Researcher: The target is a PfkB family carbohydrate kinase from Bacillales: MTVIFDPNLRRKLWTEDKARRILTEQSGLADIVLPGVAEGEFLFGTSDIKEIGQSFLGLGANLAIVKLGAKGAHYFSGSENARVPGFKVERVIDPIGAGDAFAAGFITGLIENLPLKDAVVRANGFGAMVTLVKGDVEGLPERMELEQFIGQASFEDVQR

The starting nanobody, numbered sequentially along its chain: QVQLVESGGGLVQPGGSLRLSCAASGFTFGNGLYGWYRQAPGKQRELVARFISGYGTDYADSVKGRFTISGDNAKNTVYLQMNSLKPEDTAVYYCNALAAYVGEGYTIKEYWGQGTQVTVSS

Predicted starting complex, target first:
């Protein structure tokens, strides 16, 4: 069983101290983390993408995929690091759900045994496509369940 | 060349069922966001159902519980199963896809089918 954690900073709901403790602990229990730059800045005090990725690995993750919004994503493992460019979008119509779509693209890519880079390319694509459609996606209830889903995802080998 | 071809439309009695198909060619991976839209005479085109490969569906409130969108990656085809059809479901139904292209500098393109008529009438 592979544990995937997508930290989501919700400062409106938690104190900074509580959020920092929870996000740090959950990141240390996960095999793969999918943070944004804002979560990295919050937890580690830096906006340097390499430092953010290495810091999540230092917490115990085997793979960190730092989401860069329109610029794509940068993944970090013990054996390789690479930036994967984002998909060009002229106009964001609705950013809601982009993070969940990213996670779905990545997870489905792993289940299909795509090379890591290709799974991240798919993740970037799904995230970008969702920003081009209007409305509140039915997957938002499934987004709340994504944190529960992390423990149900099963991956036999994530080292490639 | 990317093509979306709808089929399965027709005339059906109220309470009946139809299954629409949208066959895609020119992009062969499950890297798309697919949807069905409809347009009744004199009305704006509206979302019916939307499918994000892997995790998400989105339905218009008027069709929830009656329509189901699904996909078959092996056939590069998206389906809309329409049950308990009502006269107000009468419309031209259009398939829509967003496709991601890496080889053109990481771009996303939108495609539409030509539409298939669904008529629900006594």
């Amino acid at each position: 069983m592979t544990v995937i954690f997508d930290p989501n900073l919700r400062r409106k709901l938690w104190t900074e101290d509580k959020a920092r403790r929870i996000l740090t602990e959950q990141s240390g229990l996960a095999d793969i983390v999918l943070p944004g730059v804002a979560e990295g800045e919050f937890l580690f005090g830096t906006s340097d993408i390499k430092e953010i990725g290495q810091s999540f690995l230092g917490l115990g993750a085997n793979l960190a995929i730092v989401k860069l919004g329109a610029k794509g994503a940068h993944y970090f493992s013990g054996s390789e690091n690479a930036r994967v460019p984002g998909f060009k979008v002229e106009r964001v119509i609705d950013p809601i759900g982009a993070g969940d779509a990213f996670a779905a693209g990545f997870i489905t890519g792993l289940i299909e045994n795509l090379p890591l880079k290709d799974a991240v390319v798919r993740a970037n694509g799904f995230g970008a496509m969702v920003t081009l459609v209007k409305g509140d996606v039915e997957g938002l209830p499934e987004r709340m369940e994504l944190e529960q889903f992390i423990g149900q995802a099963s991956f036999e080998d994530v080292q490639r | 060349q990317v093509q979306l071809v709808e089929s399965g439309g027709g005339l059906v009695q109220p309470g009946g069922s139809l299954r629409l198909s949208c066959a895609a060619s020119g992009f062969t991976f499950g890297n798309g966001l697919y949807g069905w839209y409809r347009q009744a005479p004199g009305k704006q085109r509206e979302l019916v159902a939307r499918f994000i490969s892997g995790y998400g569906t989105d339905y218009a409130d008027s069709v929830k519980g009656r329509f189901t969108i699904s996909g078959d990656n092996a056939k590069n085809t998206v389906y809309l199963q329409m049950n308990s059809l009502k006269p107000e479901d009468t419309a031209v139904y259009y398939c829509n896809a967003l496709a991601a292209y890496v080889g053109e500098g990481y771009t996303i393109k939108e495609y539409w089918g030509q539409g298939t008529q669904v008529t629900v009438s006594s």

Modeller: All structures and effects on binding here are computed predictions, not measurements.

Researcher: What do Y101->V and E104->G do in the nanobody's CDR3?

Modeller: The modelled interface is essentially unchanged, so the starting design remains the incumbent. Tyrosine and valine at 101 both only graze the target's F87, and neither residue at 104 makes a lasting contact, which may explain the tolerance.

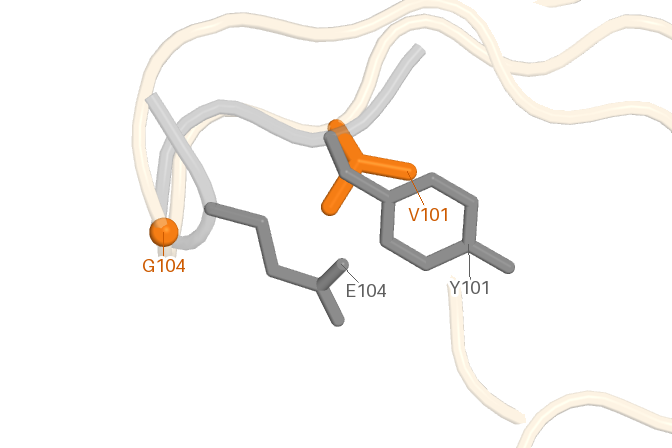
Y101->V and E104->G, with old side chains gray and new ones orange; target residues, blue in the close-ups, are too distant to appear here. The close-ups each come from a single predicted structure, whose polar contacts are dashed; some don't hold up in repeat predictions, and the text doesn't count them.

Researcher: How about G32->A in CDR1 with R50->Y in CDR2?

Modeller: The pair is predicted to diminish binding sharply and is dropped. The mutant has no reliable placement. In the incumbent, G32 only brushes the target's M129, whereas R50 rests on its V133 and hydrogen-bonds to its K134 backbone. A rigid tyrosine may be unable to replace that long, flexible donor.

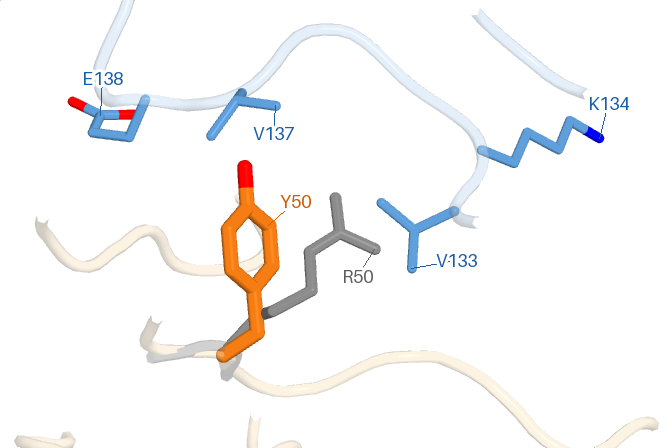
R50->Y, overlaid on the incumbent's pose, with target V133, K134, V137 and E138.

Researcher: And G32->A with Y101->T?

Modeller: The modelled interface improves, and this mutant becomes the incumbent. Both positions still sit at the fringe, 32 by the target's M129 and 101 by its F87. The binder's G30 backbone gains a hydrogen bond to target R122, while L33, L98 and V102 lose some packing. These contacts don't clearly explain the gain, but alanine's acceptance here points to R50->Y as the earlier problem.

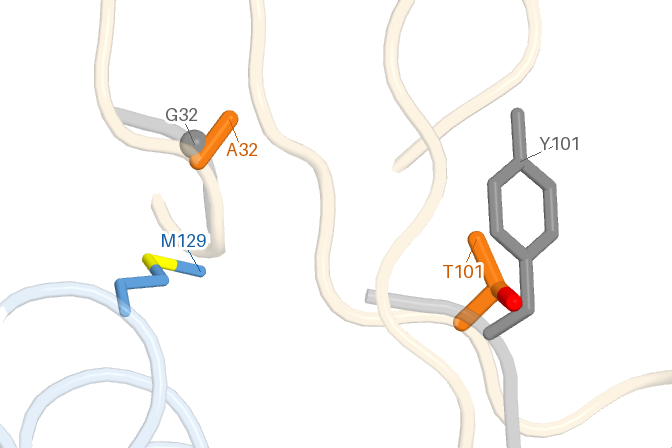
G32->A and Y101->T with target M129.

Researcher: What happens with A32->V, G56->N and T101->I?

Modeller: They are computed to be strongly unfavorable, so the incumbent stays. The nanobody shifts, and its L33 leaves the target's V133. Binder position 32 now skims target F126 instead of M129, N56 loses glycine's light contact with target V137 and G139, and I101 still grazes F87. Extra bulk at 32 or 56 may displace the loops, despite some new packing elsewhere.

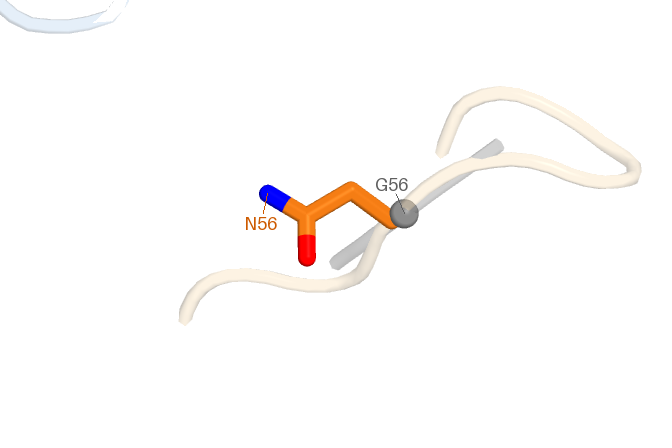
G56->N, with the old binder overlaid on the new pose and no target residue near enough to draw.

Researcher: What about G56->S with Y106->Q in CDR3?

Modeller: The modelled interface deteriorates, and neither is kept. The binder's Y106 lies against target P85, F87 and V121 and forms a backbone-to-backbone hydrogen bond with K88. Glutamine retains that bond and the F87 contact, and adds hydrogen bonds to the P85 and G86 backbone, but gives up packing on P85 and V121. Polar bonds may be poor compensation for a ring on this nonpolar patch. S56, which still brushes target V137, could also contribute.

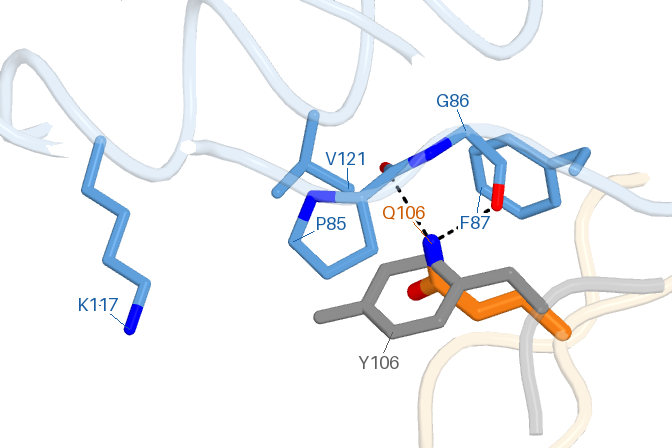
Y106->Q with target P85, G86, F87, K117 and V121.

Researcher: How do I52->M in CDR2 and I108->V in CDR3 fare?

Modeller: Predicted binding is greatly diminished, with no dependable pose, and the incumbent stands. The binder's I52 sits on target F126, while I108 nestles among F87, A128, M129 and L132. Valine may underfill that hydrophobic site, and flexible methionine may fit F126 less snugly, but the effects can't be separated.

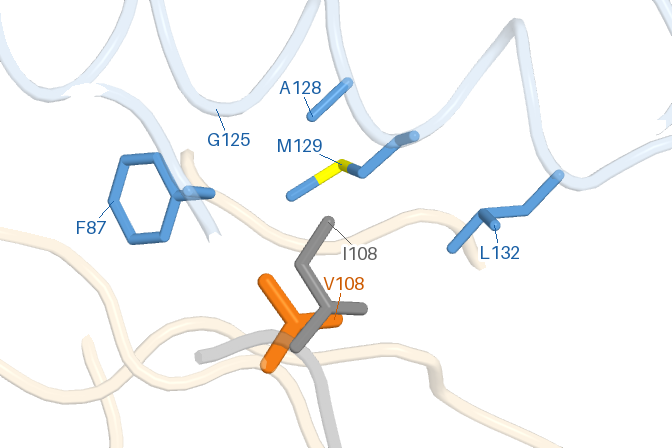
I108->V, overlaid on the incumbent's pose, with target F87, G125, A128, M129 and L132.

Researcher: Suppose we make N31->Y in CDR1 and Y106->R.

Modeller: That is computed to be unfavorable and is set aside. The nanobody docks differently. Its residue 31 trades a hydrogen bond to target R122 for packing around A101, A104 and L140. Its R106 leaves the F87 patch to contact target D6 and N8 and form a salt bridge with D100. Removing both original anchors plausibly lets it settle in a poorer position.

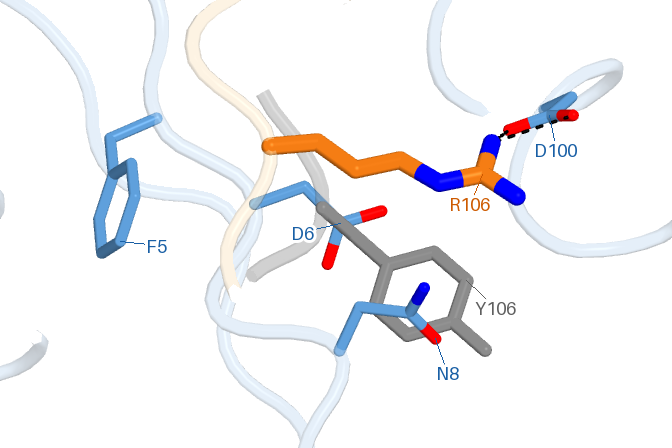
Y106->R, with the old binder overlaid on the new pose, beside target F5, D6, N8 and D100.

Researcher: What of L98->F and Y106->W, both in CDR3?

Modeller: The modelled interface deteriorates severely, so the incumbent holds. No convincing pose emerges. The binder's L98 only lightly meets target M129, L132 and V133, so phenylalanine might seem to have room. Either it or the larger ring at 106 may nevertheless disturb how the loop sits.

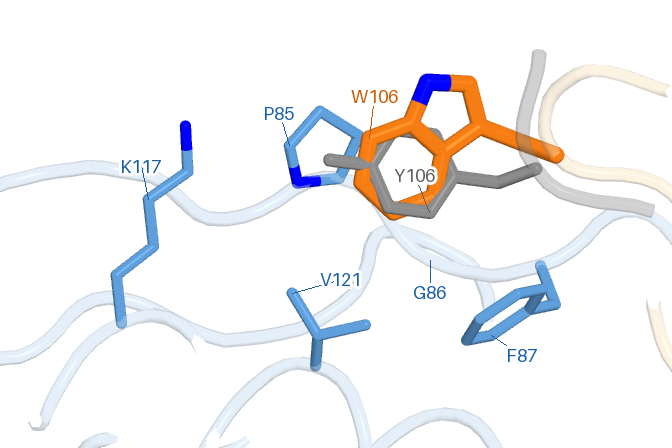
Y106->W with target P85, G86, F87, K117 and V121.

Researcher: And Y106->W with L98->V and T107->V?

Modeller: This mutant is predicted to diminish binding heavily and is discarded. It too lacks a credible pose. The binder's L98 and T107 made only glancing contacts, the latter with target F87. Since the loss occurs with either a larger or a smaller residue at 98, the shared tryptophan is the likeliest cause, perhaps fitting poorly where tyrosine lay.

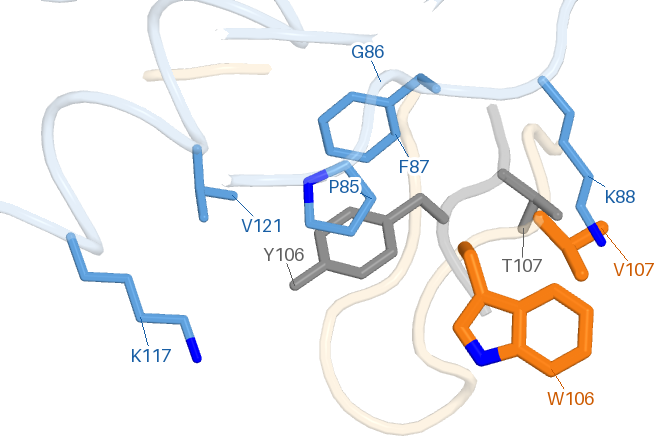
Y106->W and T107->V, overlaid on the incumbent's pose, with target P85, G86, F87, K88, K117 and V121.

Researcher: What comes of Y55->V in CDR2, with A100->L and G105->E in CDR3?

Modeller: Together they are predicted to boost binding, and all three enter the incumbent. The binder's L100 reaches beyond alanine's contact with target F87 to the helix at G125 and M129. E105 forms a salt bridge with target K88, where glycine had no stable contact. V55 rests on target A104 and F126, giving up tyrosine's hydrogen bond to the G97 backbone and its packing on D100, A101, V130 and V137. Fuller hydrophobic cover and charge pairing are plausible gains, though no substitution can be credited alone.

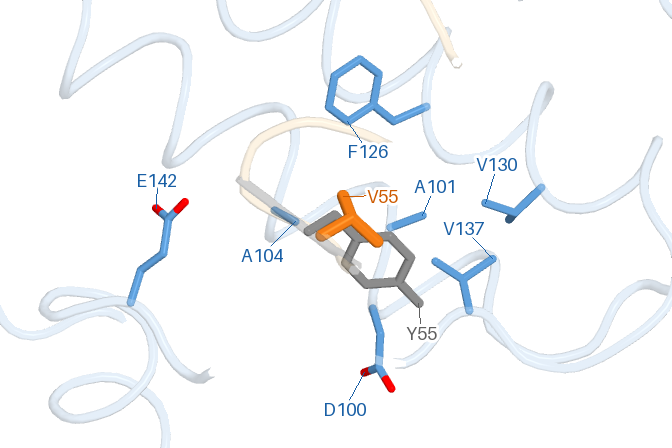
Y55->V with target D100, A101, A104, F126, V130, V137 and E142.

Researcher: What does L100->M with T101->I do?

Modeller: Predicted binding stays about level, and the incumbent is retained. Methionine keeps leucine's contacts and adds target R122 and F126, while I101 stays marginal to F87. The binder's E105 loses its salt bridge to K88, however. The changes may cancel, or neither may matter much.

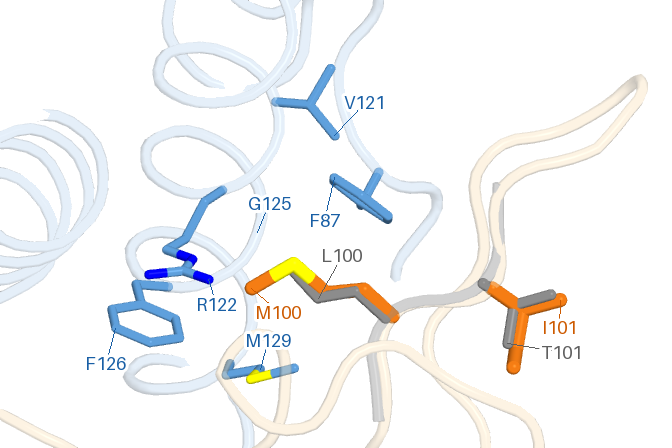
L100->M and T101->I with target F87, V121, R122, G125, F126 and M129.

Researcher: How about E105->Y and I108->A?

Modeller: They are computed to be highly unfavorable and are not adopted. The mutant cannot be placed with confidence. Tyrosine removes the charge that paired with target K88, and alanine removes most of the side chain lying between F87 and the helix. Position 105 managed without a charge before, and both mutants that shorten I108 lose their pose, so I suspect the unfilled space more.

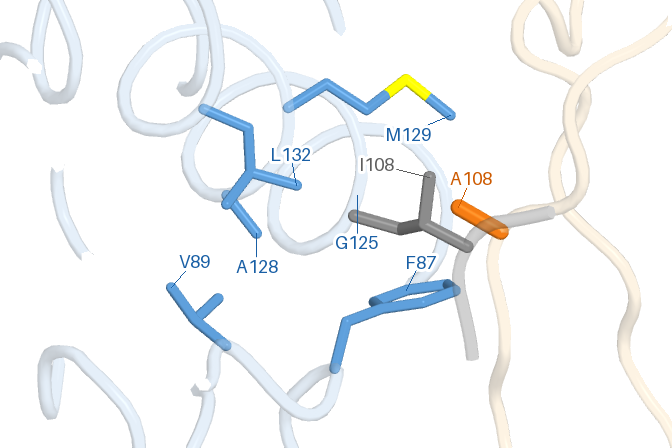
I108->A with target F87, V89, G125, A128, M129 and L132.

Researcher: What follows from G54->H in CDR2 and L98->I?

Modeller: The modelled interface deteriorates, leaving the incumbent in place. Glycine barely reached target A104 and T108, whereas histidine packs on T108, I111 and E112. The binder's I98 also sits more firmly on M129. Yet its R50 loses target V133 and K134, and its T57 loses a backbone hydrogen bond with target E138. The added packing may pull CDR2 away from that target loop.

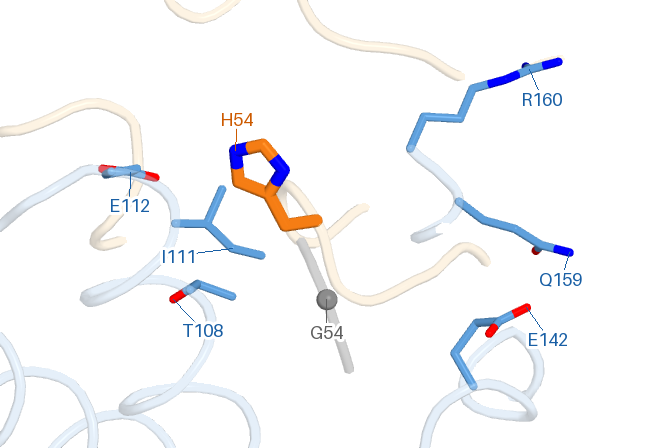
G54->H with target T108, I111, E112, E142, Q159 and R160.

Researcher: And L33->R in CDR1, I52->L and G103->E?

Modeller: No clear change in binding is predicted, so these are not carried forward. The pose shifts, and the binder's R33 only skims target M129, where leucine packed. L52 keeps F126 and picks up M129, possibly compensating, while position 103 stays out of contact. R50 loses V133 and K134 here too, so those contacts appear dispensable in some arrangements.

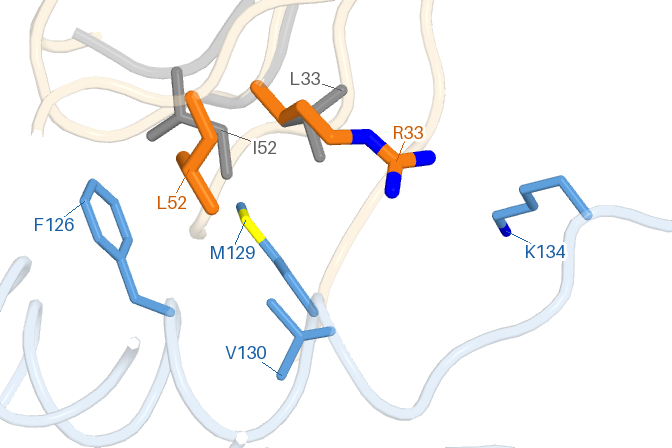
I52->L and L33->R, with the old binder overlaid on the new pose, beside target F126, M129, V130 and K134.

Researcher: What about V55->L with Y106->I?

Modeller: The pair is predicted to diminish binding and is not kept. The nanobody shifts, and its residue 55 moves from target A104 and F126 to D100 and A101. I106 retains only F87, losing P85, V121 and the backbone bond with K88. Hydrophobicity alone seems insufficient at 106, though leucine at 55 may share responsibility.

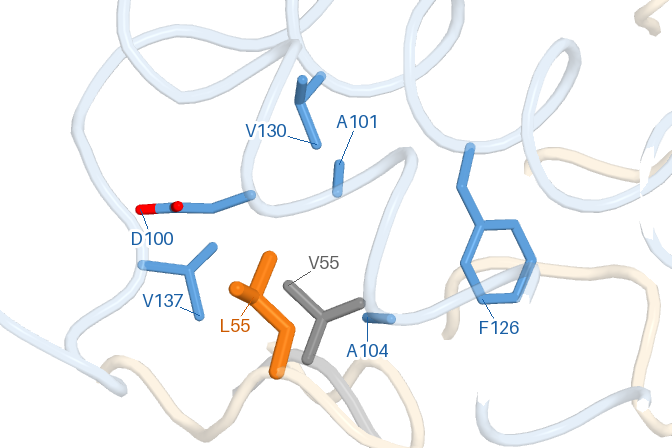
V55->L with target D100, A101, A104, F126, V130 and V137.

Researcher: Which design is best overall?

Modeller: The one carrying G32->A, Y55->V, A100->L, Y101->T and G105->E. Its modelled interface improves greatly on the start and is predicted with moderate confidence.

Its sequence is: QVQLVESGGGLVQPGGSLRLSCAASGFTFGNALYGWYRQAPGKQRELVARFISGVGTDYADSVKGRFTISGDNAKNTVYLQMNSLKPEDTAVYYCNALALTVGEEYTIKEYWGQGTQVTVSS

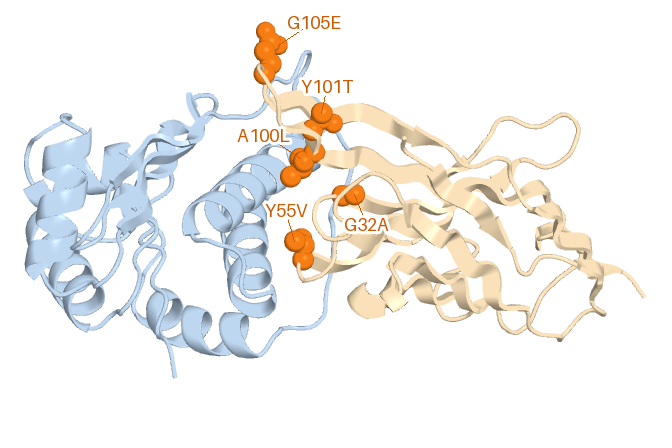
The final complex, with target pale blue, binder pale orange and side chains differing from the start as orange spheres.

Researcher: So what does this target want from a binder?

Modeller: The predictions favor hydrophobic cover of target F87 and the helix from V121 to L132. On the binder, that means tyrosine at 106, a full-length isoleucine at 108, leucine or methionine at 100, and isoleucine or perhaps leucine at 52 against target F126, with compact valine beside it at 55.

Polar contacts surround this core: binder G30 and N31 with target R122, R50 with the K134 backbone, T57 with the E138 backbone, framework N73 with E112, and both E105 and the Y106 backbone with K88. Binder positions 101, 103 and 104 appear permissive.

The predictions argue against replacing Y106, shortening I108, putting tyrosine at 50, or enlarging A32, G54 and G56. Each warning is an inference from combined substitutions, best supported at 106 and 108.